Mutating a helical minibinder against AmpD

The starting design is a 66-residue minibinder that lays two helices against a surface, mostly loops, of the bacterial 1,6-anhydro-N-acetylmuramyl-L-alanine amidase AmpD. All structures and binding changes described here are computational predictions, not observations.

Target sequence: MSLSGGGWLPEARKLPSPNCDRRPPDTTIDLLVIHNISLPPGEFGGPWIDDLFLNRLDPAIDPYFREVAVLRVSAHLLIRRDGELIQYVDLNHRAWHAGASSYAGRRACNDFSIGVELEGTDEAPYTERQYCGLVHVTRTLQRLFPAITAERIVGHSDIAPGRKTDPGLAFDWTGFRRRLAT

Starting binder sequence: MSSRERRKARLRAIKRAILSELHEILEEIMSIVLKASGKNPILDDILDSLQNEIMSIFRELIDRVE

This is the structural model for those sequences.
Amino acid sequence: MSLSGGGWLPEARKLPSPNCDRRPPDTTIDLLVIHNISLPPGEFGGPWIDDLFLNRLDPAIDPYFREVAVLRVSAHLLIRRDGELIQYVDLNHRAWHAGASSYAGRRACNDFSIGVELEGTDEAPYTERQYCGLVHVTRTLQRLFPAITAERIVGHSDIAPGRKTDPGLAFDWTGFRRRLAT
Amino acid sequence: MSSRERRKARLRAIKRAILSELHEILEEIMSIVLKASGKNPILDDILDSLQNEIMSIFRELIDRVE
Repeated sequence: MSLSGGGWLPEARKLPSPNCDRRPPDTTIDLLVIHNISLPPGEFGGPWIDDLFLNRLDPAIDPYFREVAVLRVSAHLLIRRDGELIQYVDLNHRAWHAGASSYAGRRACNDFSIGVELEGTDEAPYTERQYCGLVHVTRTLQRLFPAITAERIVGHSDIAPGRKTDPGLAFDWTGFRRRLAT
Repeated sequence: MSSRERRKARLRAIKRAILSELHEILEEIMSIVLKASGKNPILDDILDSLQNEIMSIFRELIDRVE
């Protein structure tokens, strides 16, 4: 795989997004941010998340797409409802998964973080396959980036409180952290 | 560390500082717009997206400075 070498996970389906750039020089990657996404909102399984991150979302398909097709956004990784792992951005590059953000006194979290999207909503339970996939990929990320310690695995709502709500109350943080610890 | 390596290190530090200041300015503008508009999740997303694009452009331009 021409994209392998620490930046691209061998187990992921790879769909390189143009919505990325270089991280600032000498940046230590030390934060993992968990998001959710569904397109159309509350619906799962379509190709629309890929289309959004690849700048090919057709605004004519759904009224919501007219509003968001102009966005230039991405995440490093997506875990779909069935546990499929997709990678859109080289882990050593900056994905555009957050906006105004701060964690532990440091702003601009895109600069030093990995963004993982869970196909889901704030209210619907995530699947067992998603939890298994997230645990597996998180352990891999911690091995690749050992500065991502347990307290540096957070939700979008933690880095943008009051603005963002994902991964929502449906995300079982206690169970997830317990699985990581075993 | 050679004189040339020290100069390159200083230049990188200046570039990082400029980008940091620009980022803070954009966040302040975005905050004012969102406050004036009330809660608007789509506008919030649009401003986040615009901030990332603008910062990417400035990084590219600043990287070309010697």

Helix 2 supplies most of the interface. At one end, its D44, D45 and D48 face the target's basic R163 and K164. In the middle, its N52, E53 and S56 rest against target W96, and farther along, its R59 and D63 pair with target D21 and R22. Helix 1 contributes through R12, H23 and E27. This design is the first running best.

Trial 1 combines E27Q and S56F, and the variant is predicted to be a worse binder than the running best. Neutral Q27 still touches target A100 but gives up the salt bridge to target R107. F56 stays against target D21 and W96, without a hydroxyl to hydrogen-bond to the aspartate. Either polar loss could explain the decline.

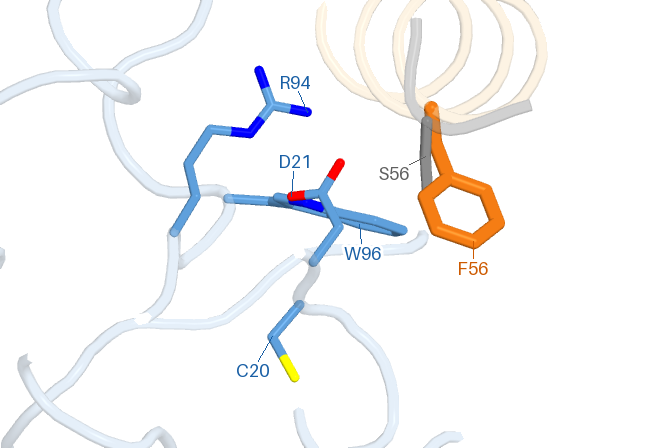
Binder S56F beside target D21 and W96, with the old side chain gray, the new one orange and target residues blue. Here and below, any dashes link polar atoms that lie close in one sampled model; the text follows the consensus of the predictions, so the two can differ.

With S49D and R59Y in trial 2, the binder is expected to bind far less avidly. It cannot be placed reliably, so its new contacts are unknown. Beforehand, the small S49 sits against target L71 and hydrogen-bonds to the backbone of target R72, a setting that may not suit a carboxylate. Tyrosine also removes the charge that paired with target D21.

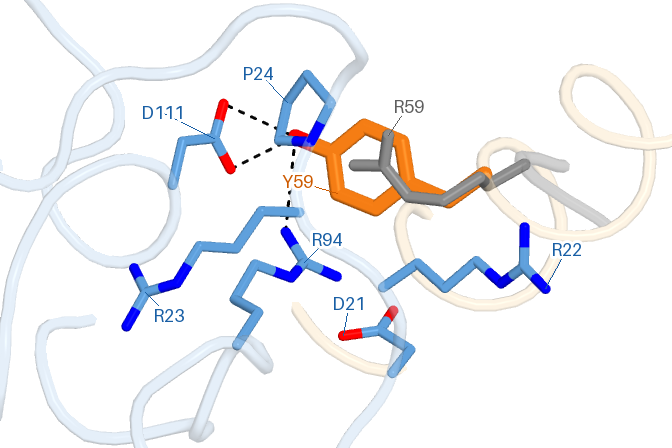
Binder R59Y with target D21, P24 and R94.

Trial 3 makes two mutations, R16M and D45T, and the computed outcome is a decline. Position 16 in helix 1 only grazes target P25 with either side chain. T45 keeps the contact with target L71 but loses the salt bridge to target K164, the more visible cost.

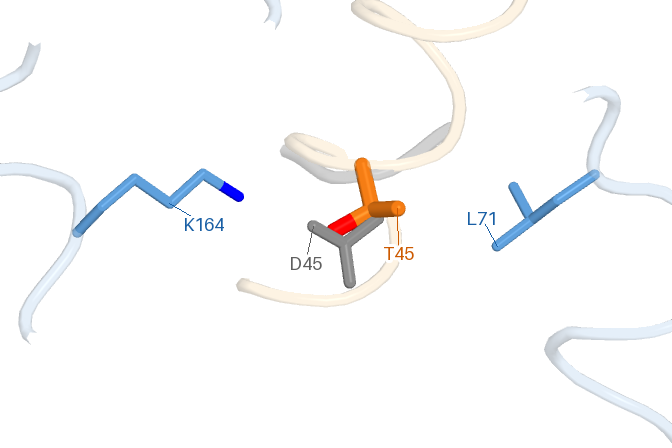
Binder D45T with target L71 and K164.

In trial 4, I42H with N52I greatly weakens predicted binding, and no dependable bound arrangement emerges. In the running best, I42 lies against target Y64 and E67, while N52 hydrogen-bonds to target N110 and the A98 backbone. The pair makes a hydrophobic contact more polar and a polar contact hydrophobic, and either mismatch may matter.

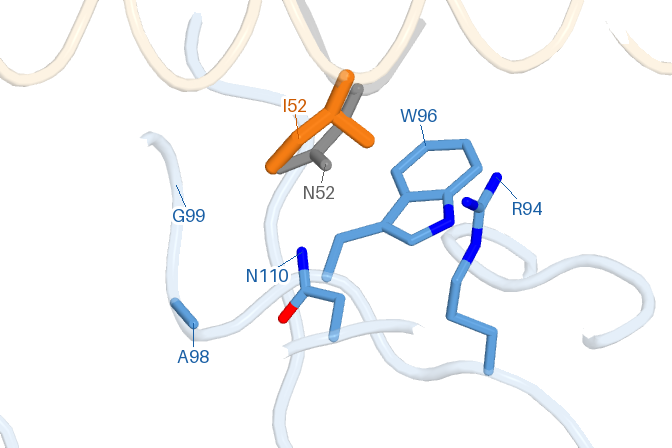
Binder N52I with target W96, A98 and N110.

For the trial 5 binder, carrying S49V, N52T and R59K, modelled association is strongly disfavored relative to the running best. Its placement is too uncertain for contacts to explain why. Valine adds branching and removes a hydroxyl beside target R72, threonine shortens the reach toward target N110, and lysine keeps the charge near target D21.

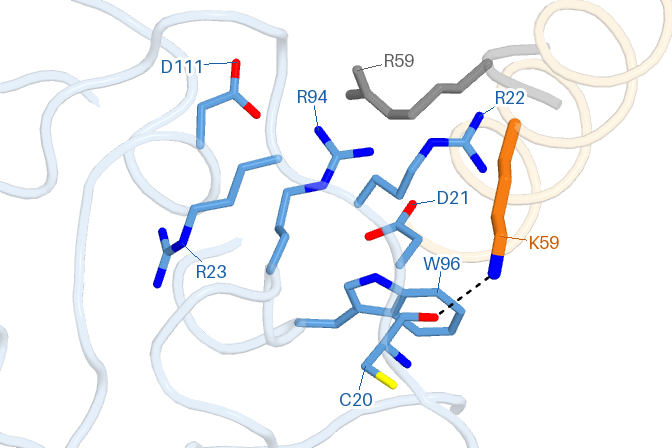
Binder R59K with target D21, R94 and D111.

Trial 6 combines D45Q, Q51Y and R59Y, giving a better predicted binder. Q45 trades the salt bridge with target K164 for a hydrogen bond to target Y64. Y51 lies on target G99 and A100, which glutamine only brushed; such small residues leave room for a ring. Y59 gives up the bridge to target D21 but packs against the target's P24, R94 and D111, hydrogen-bonding to the last, and removes a positive charge from beside that arginine.

All three mutations are carried forward, though none can be credited alone. Since R59Y is tolerated here, S49D becomes the likelier culprit in trial 2.

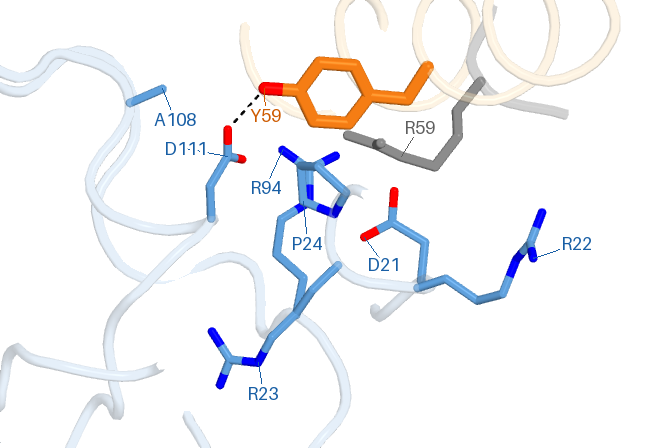
Binder R59Y with target P24, R94 and D111.

With S49F and Y59K in trial 7, predicted binding is far less avid, and the binder has no trustworthy placement. Phenylalanine may crowd target L71 and R72, while lysine returns positive charge near target R94. Three different replacements of S49 have now accompanied large declines, though never in isolation.

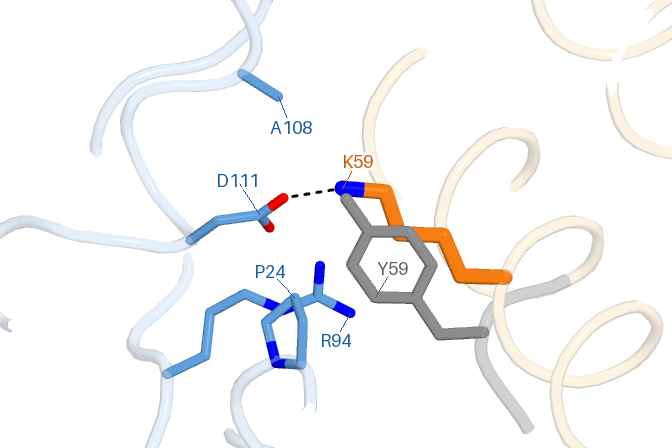
Binder Y59K with target P24, R94 and D111.

Trial 8 introduces D44E and I46L, and the computed outcome is essentially no change. The longer E44 keeps the salt bridge to target R163 and packs against it, but lets go of target K164. L46 meets target L71 as isoleucine did. Both mutations preserve the local chemistry, and the running best stays as it is.

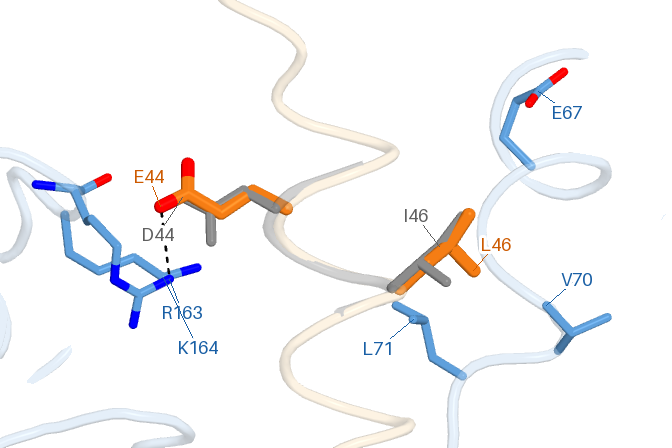
Binder D44E and I46L with target L71, R163 and K164.

In trial 9, R12K with E53Q strengthens predicted binding. R12 by now only skims target D26, whereas K12 forms a salt bridge with it. Q53 rests on target R72 as glutamate did, so its contacts reveal no advantage. The new bridge is a plausible cause, and both mutations join the running best.

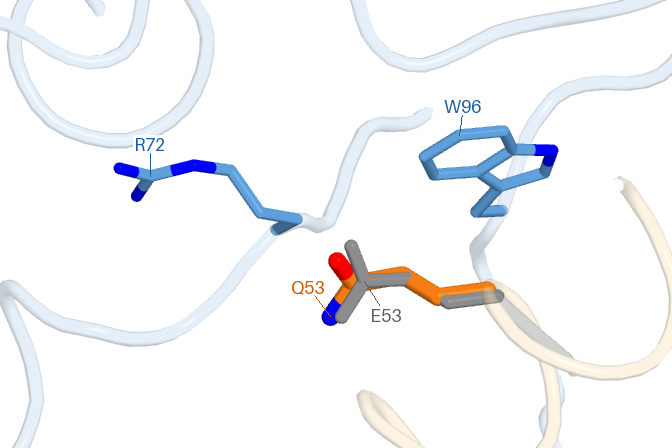
Binder E53Q with target R72 and W96.

For the trial 10 binder, carrying K12R, L34G and I42R, computed association is strongly disfavored. The bridge to target D26 disappears. R42 gains a salt bridge to target E67 but leaves target Y64, which also loses its hydrogen bond from binder Q45. Glycine removes a marginal contact with target R163 and may loosen helix 1. One new charge pair apparently cannot offset all this.

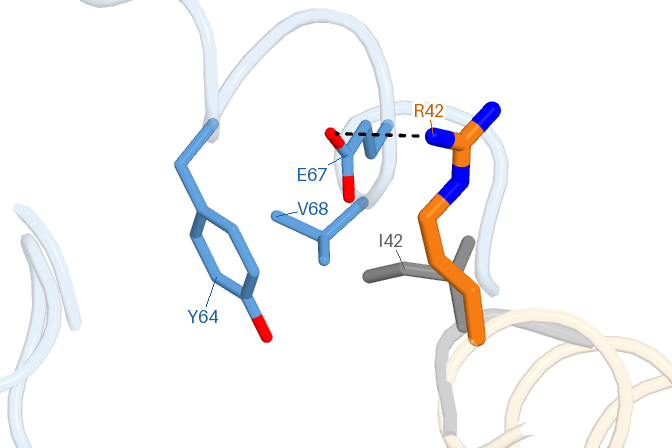
Binder I42R with target Y64, E67 and V68.

With K12H and D48P in trial 11, the binder is expected to hold the target far more weakly, and it cannot be positioned with confidence. D48 had bridged target R163 and K164, touched target G99 and hydrogen-bonded to the backbone of target A100. Proline lacks that charge and tends to break helices, while mostly neutral histidine is probably a poorer partner for target D26.

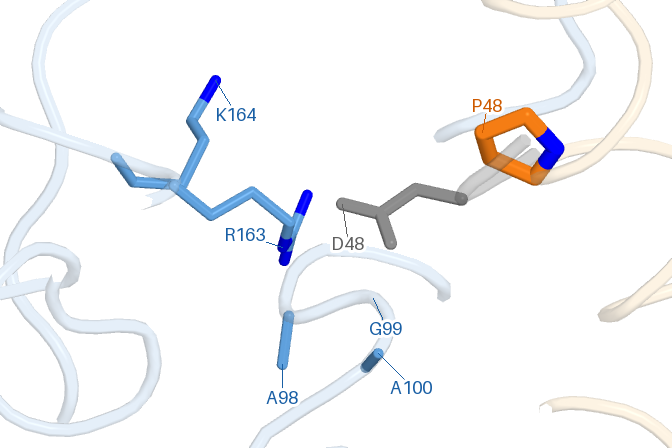
Binder D48P with target G99, A100, R163 and K164.

Trial 12 makes three mutations, Y59R, L61E and D63E, and the predicted outcome is a steep decline. R59 bridges to target D111 but brings like charge close to target R94. E63 loses the salt bridge to target R22, and binder K12 loses its own to target D26. Position 61 has no lasting target contact either way, so glutamate there may instead disturb the binder's fold.

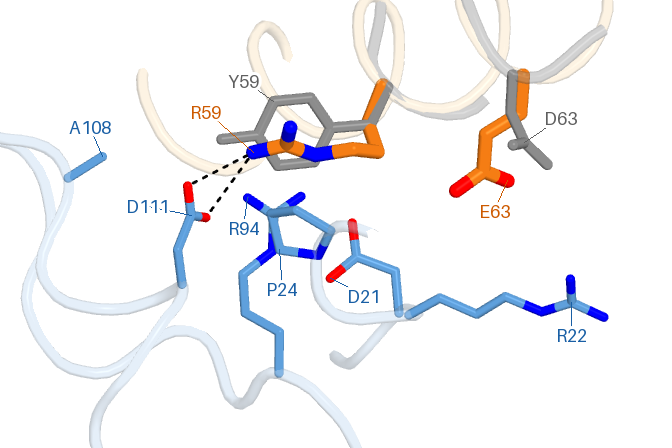
Binder Y59R and D63E with target R22, R94 and D111.

In trial 13, H23D with N52S strengthens modelled binding. H23 was by now scarcely in contact, but D23 packs against target R107 and forms a salt bridge, complementing its positive charge. The smaller S52 preserves asparagine's contact with target W96 and hydrogen bond to target N110. Meanwhile, binder Y59 shifts from target R94 and D111 toward target R22 and P25. Both mutations are carried forward, their separate effects unknown.

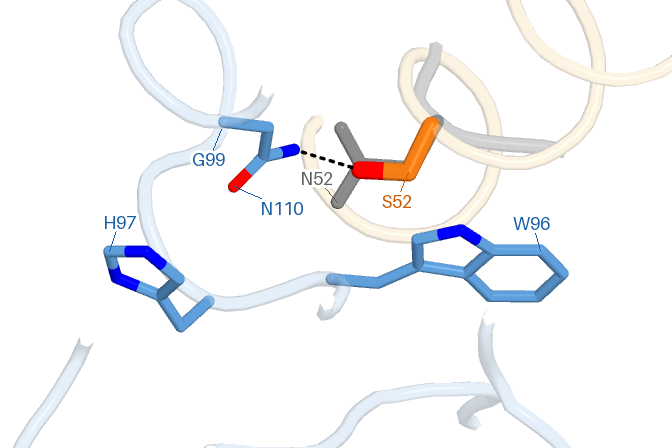
Binder N52S with target W96 and N110.

For the trial 14 binder, carrying D23W and Y59I, predicted association is strongly disfavored. W23 lies on target A108 and forfeits the bridge to target R107. I59 only brushes target R94, abandoning tyrosine's hydrogen bond to target R22 and its packing along that loop. Binder E60 also loses its bridge to target R22. Hydrophobicity alone seems insufficient at these sites.

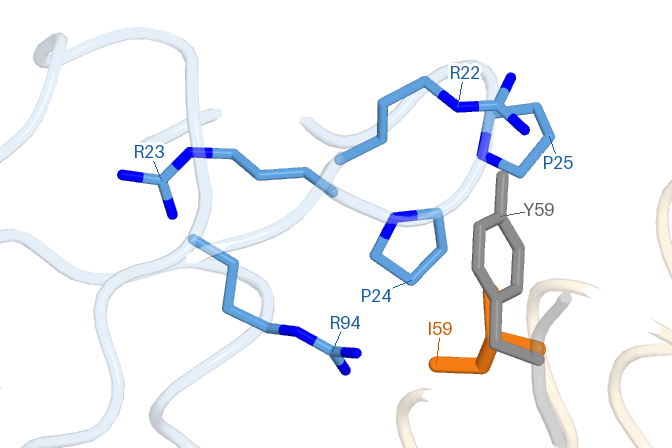
Binder Y59I with target R22, P24, P25 and R94.

Trial 15 combines E27D, S56R and Y59Q, giving a worse predicted binder. The shorter D27 still bridges to target R107 but no longer reaches target A100. R56 loses serine's hydrogen bond to target D21 and, despite its charge, forms no salt bridge there. Q59 hydrogen-bonds to target R94 but leaves the target's R22, P24 and P25. The thinner packing may contribute.

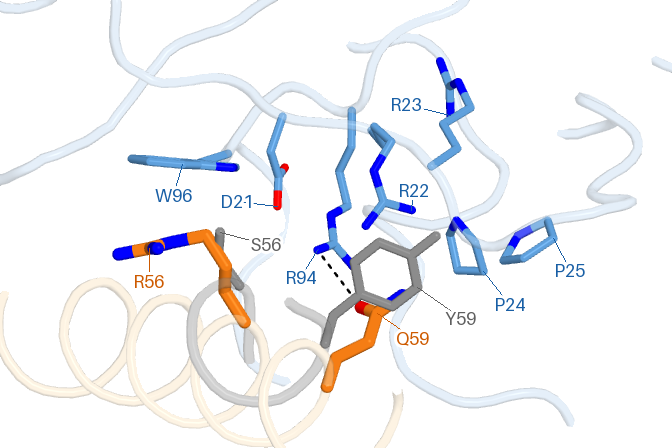
Binder Y59Q and S56R with target D21, R22, R94 and W96.

With D23E and Y51F in trial 16, the binder is expected to bind far less avidly. The longer E23 loses the bridge to target R107 and lies on target A108, near the like charge of target D111. F51 keeps its contact with target G99 but not A100. One added methylene and one missing hydroxyl, taken together, appear to matter greatly.

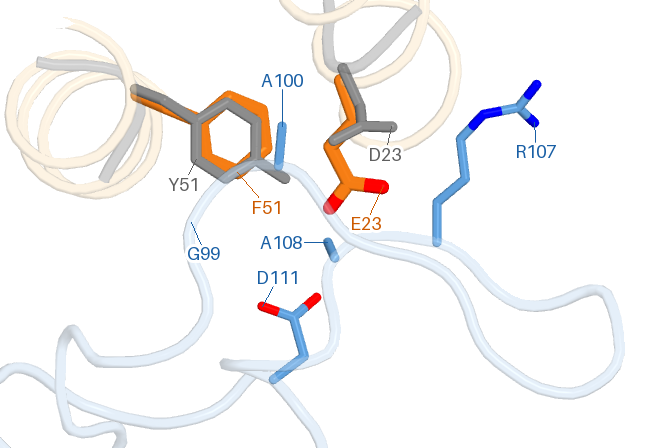
Binder Y51F and D23E with target G99, A100, R107 and D111.

The best design overall comes from trial 13. It carries R12K, H23D, D45Q, Q51Y, N52S, E53Q and R59Y, has a confidently modelled interface, and is predicted to bind far better than the start.

Final binder sequence: MSSRERRKARLKAIKRAILSELDEILEEIMSIVLKASGKNPILDQILDSLYSQIMSIFYELIDRVE

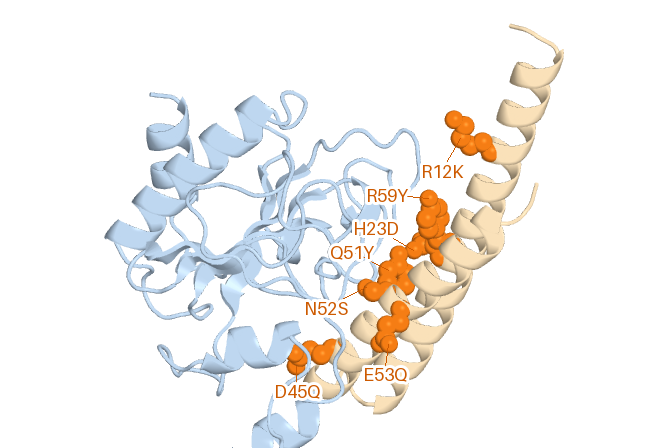
The final complex, with the target pale blue, the binder pale orange and side chains that differ from the start as orange spheres.

Against AmpD, the predictions favor small polar residues along the middle of helix 2: S49, S52 and S56, hydrogen-bonding respectively to the target's R72 backbone, N110 and D21. They favor tyrosine at 51, over target G99 and A100, and at 59, against target R22, P24 and P25. Aliphatic residues at 42 and 46, with glutamine at 45, suit the patch around target Y64 and L71.

Around this center, the predictions favor matched charges: acids at 44 and 48 for target R163 and K164, binder D23 and E27 for target R107, binder E60 and D63 for target R22, and lysine at 12 for target D26. They argue against larger residues at 49 or 56, branched ones at 52, positive charge at 59, longer acids at 23 or 63, and glycine or proline within the helices. Because every trial changes several residues, each of these preferences remains an inference.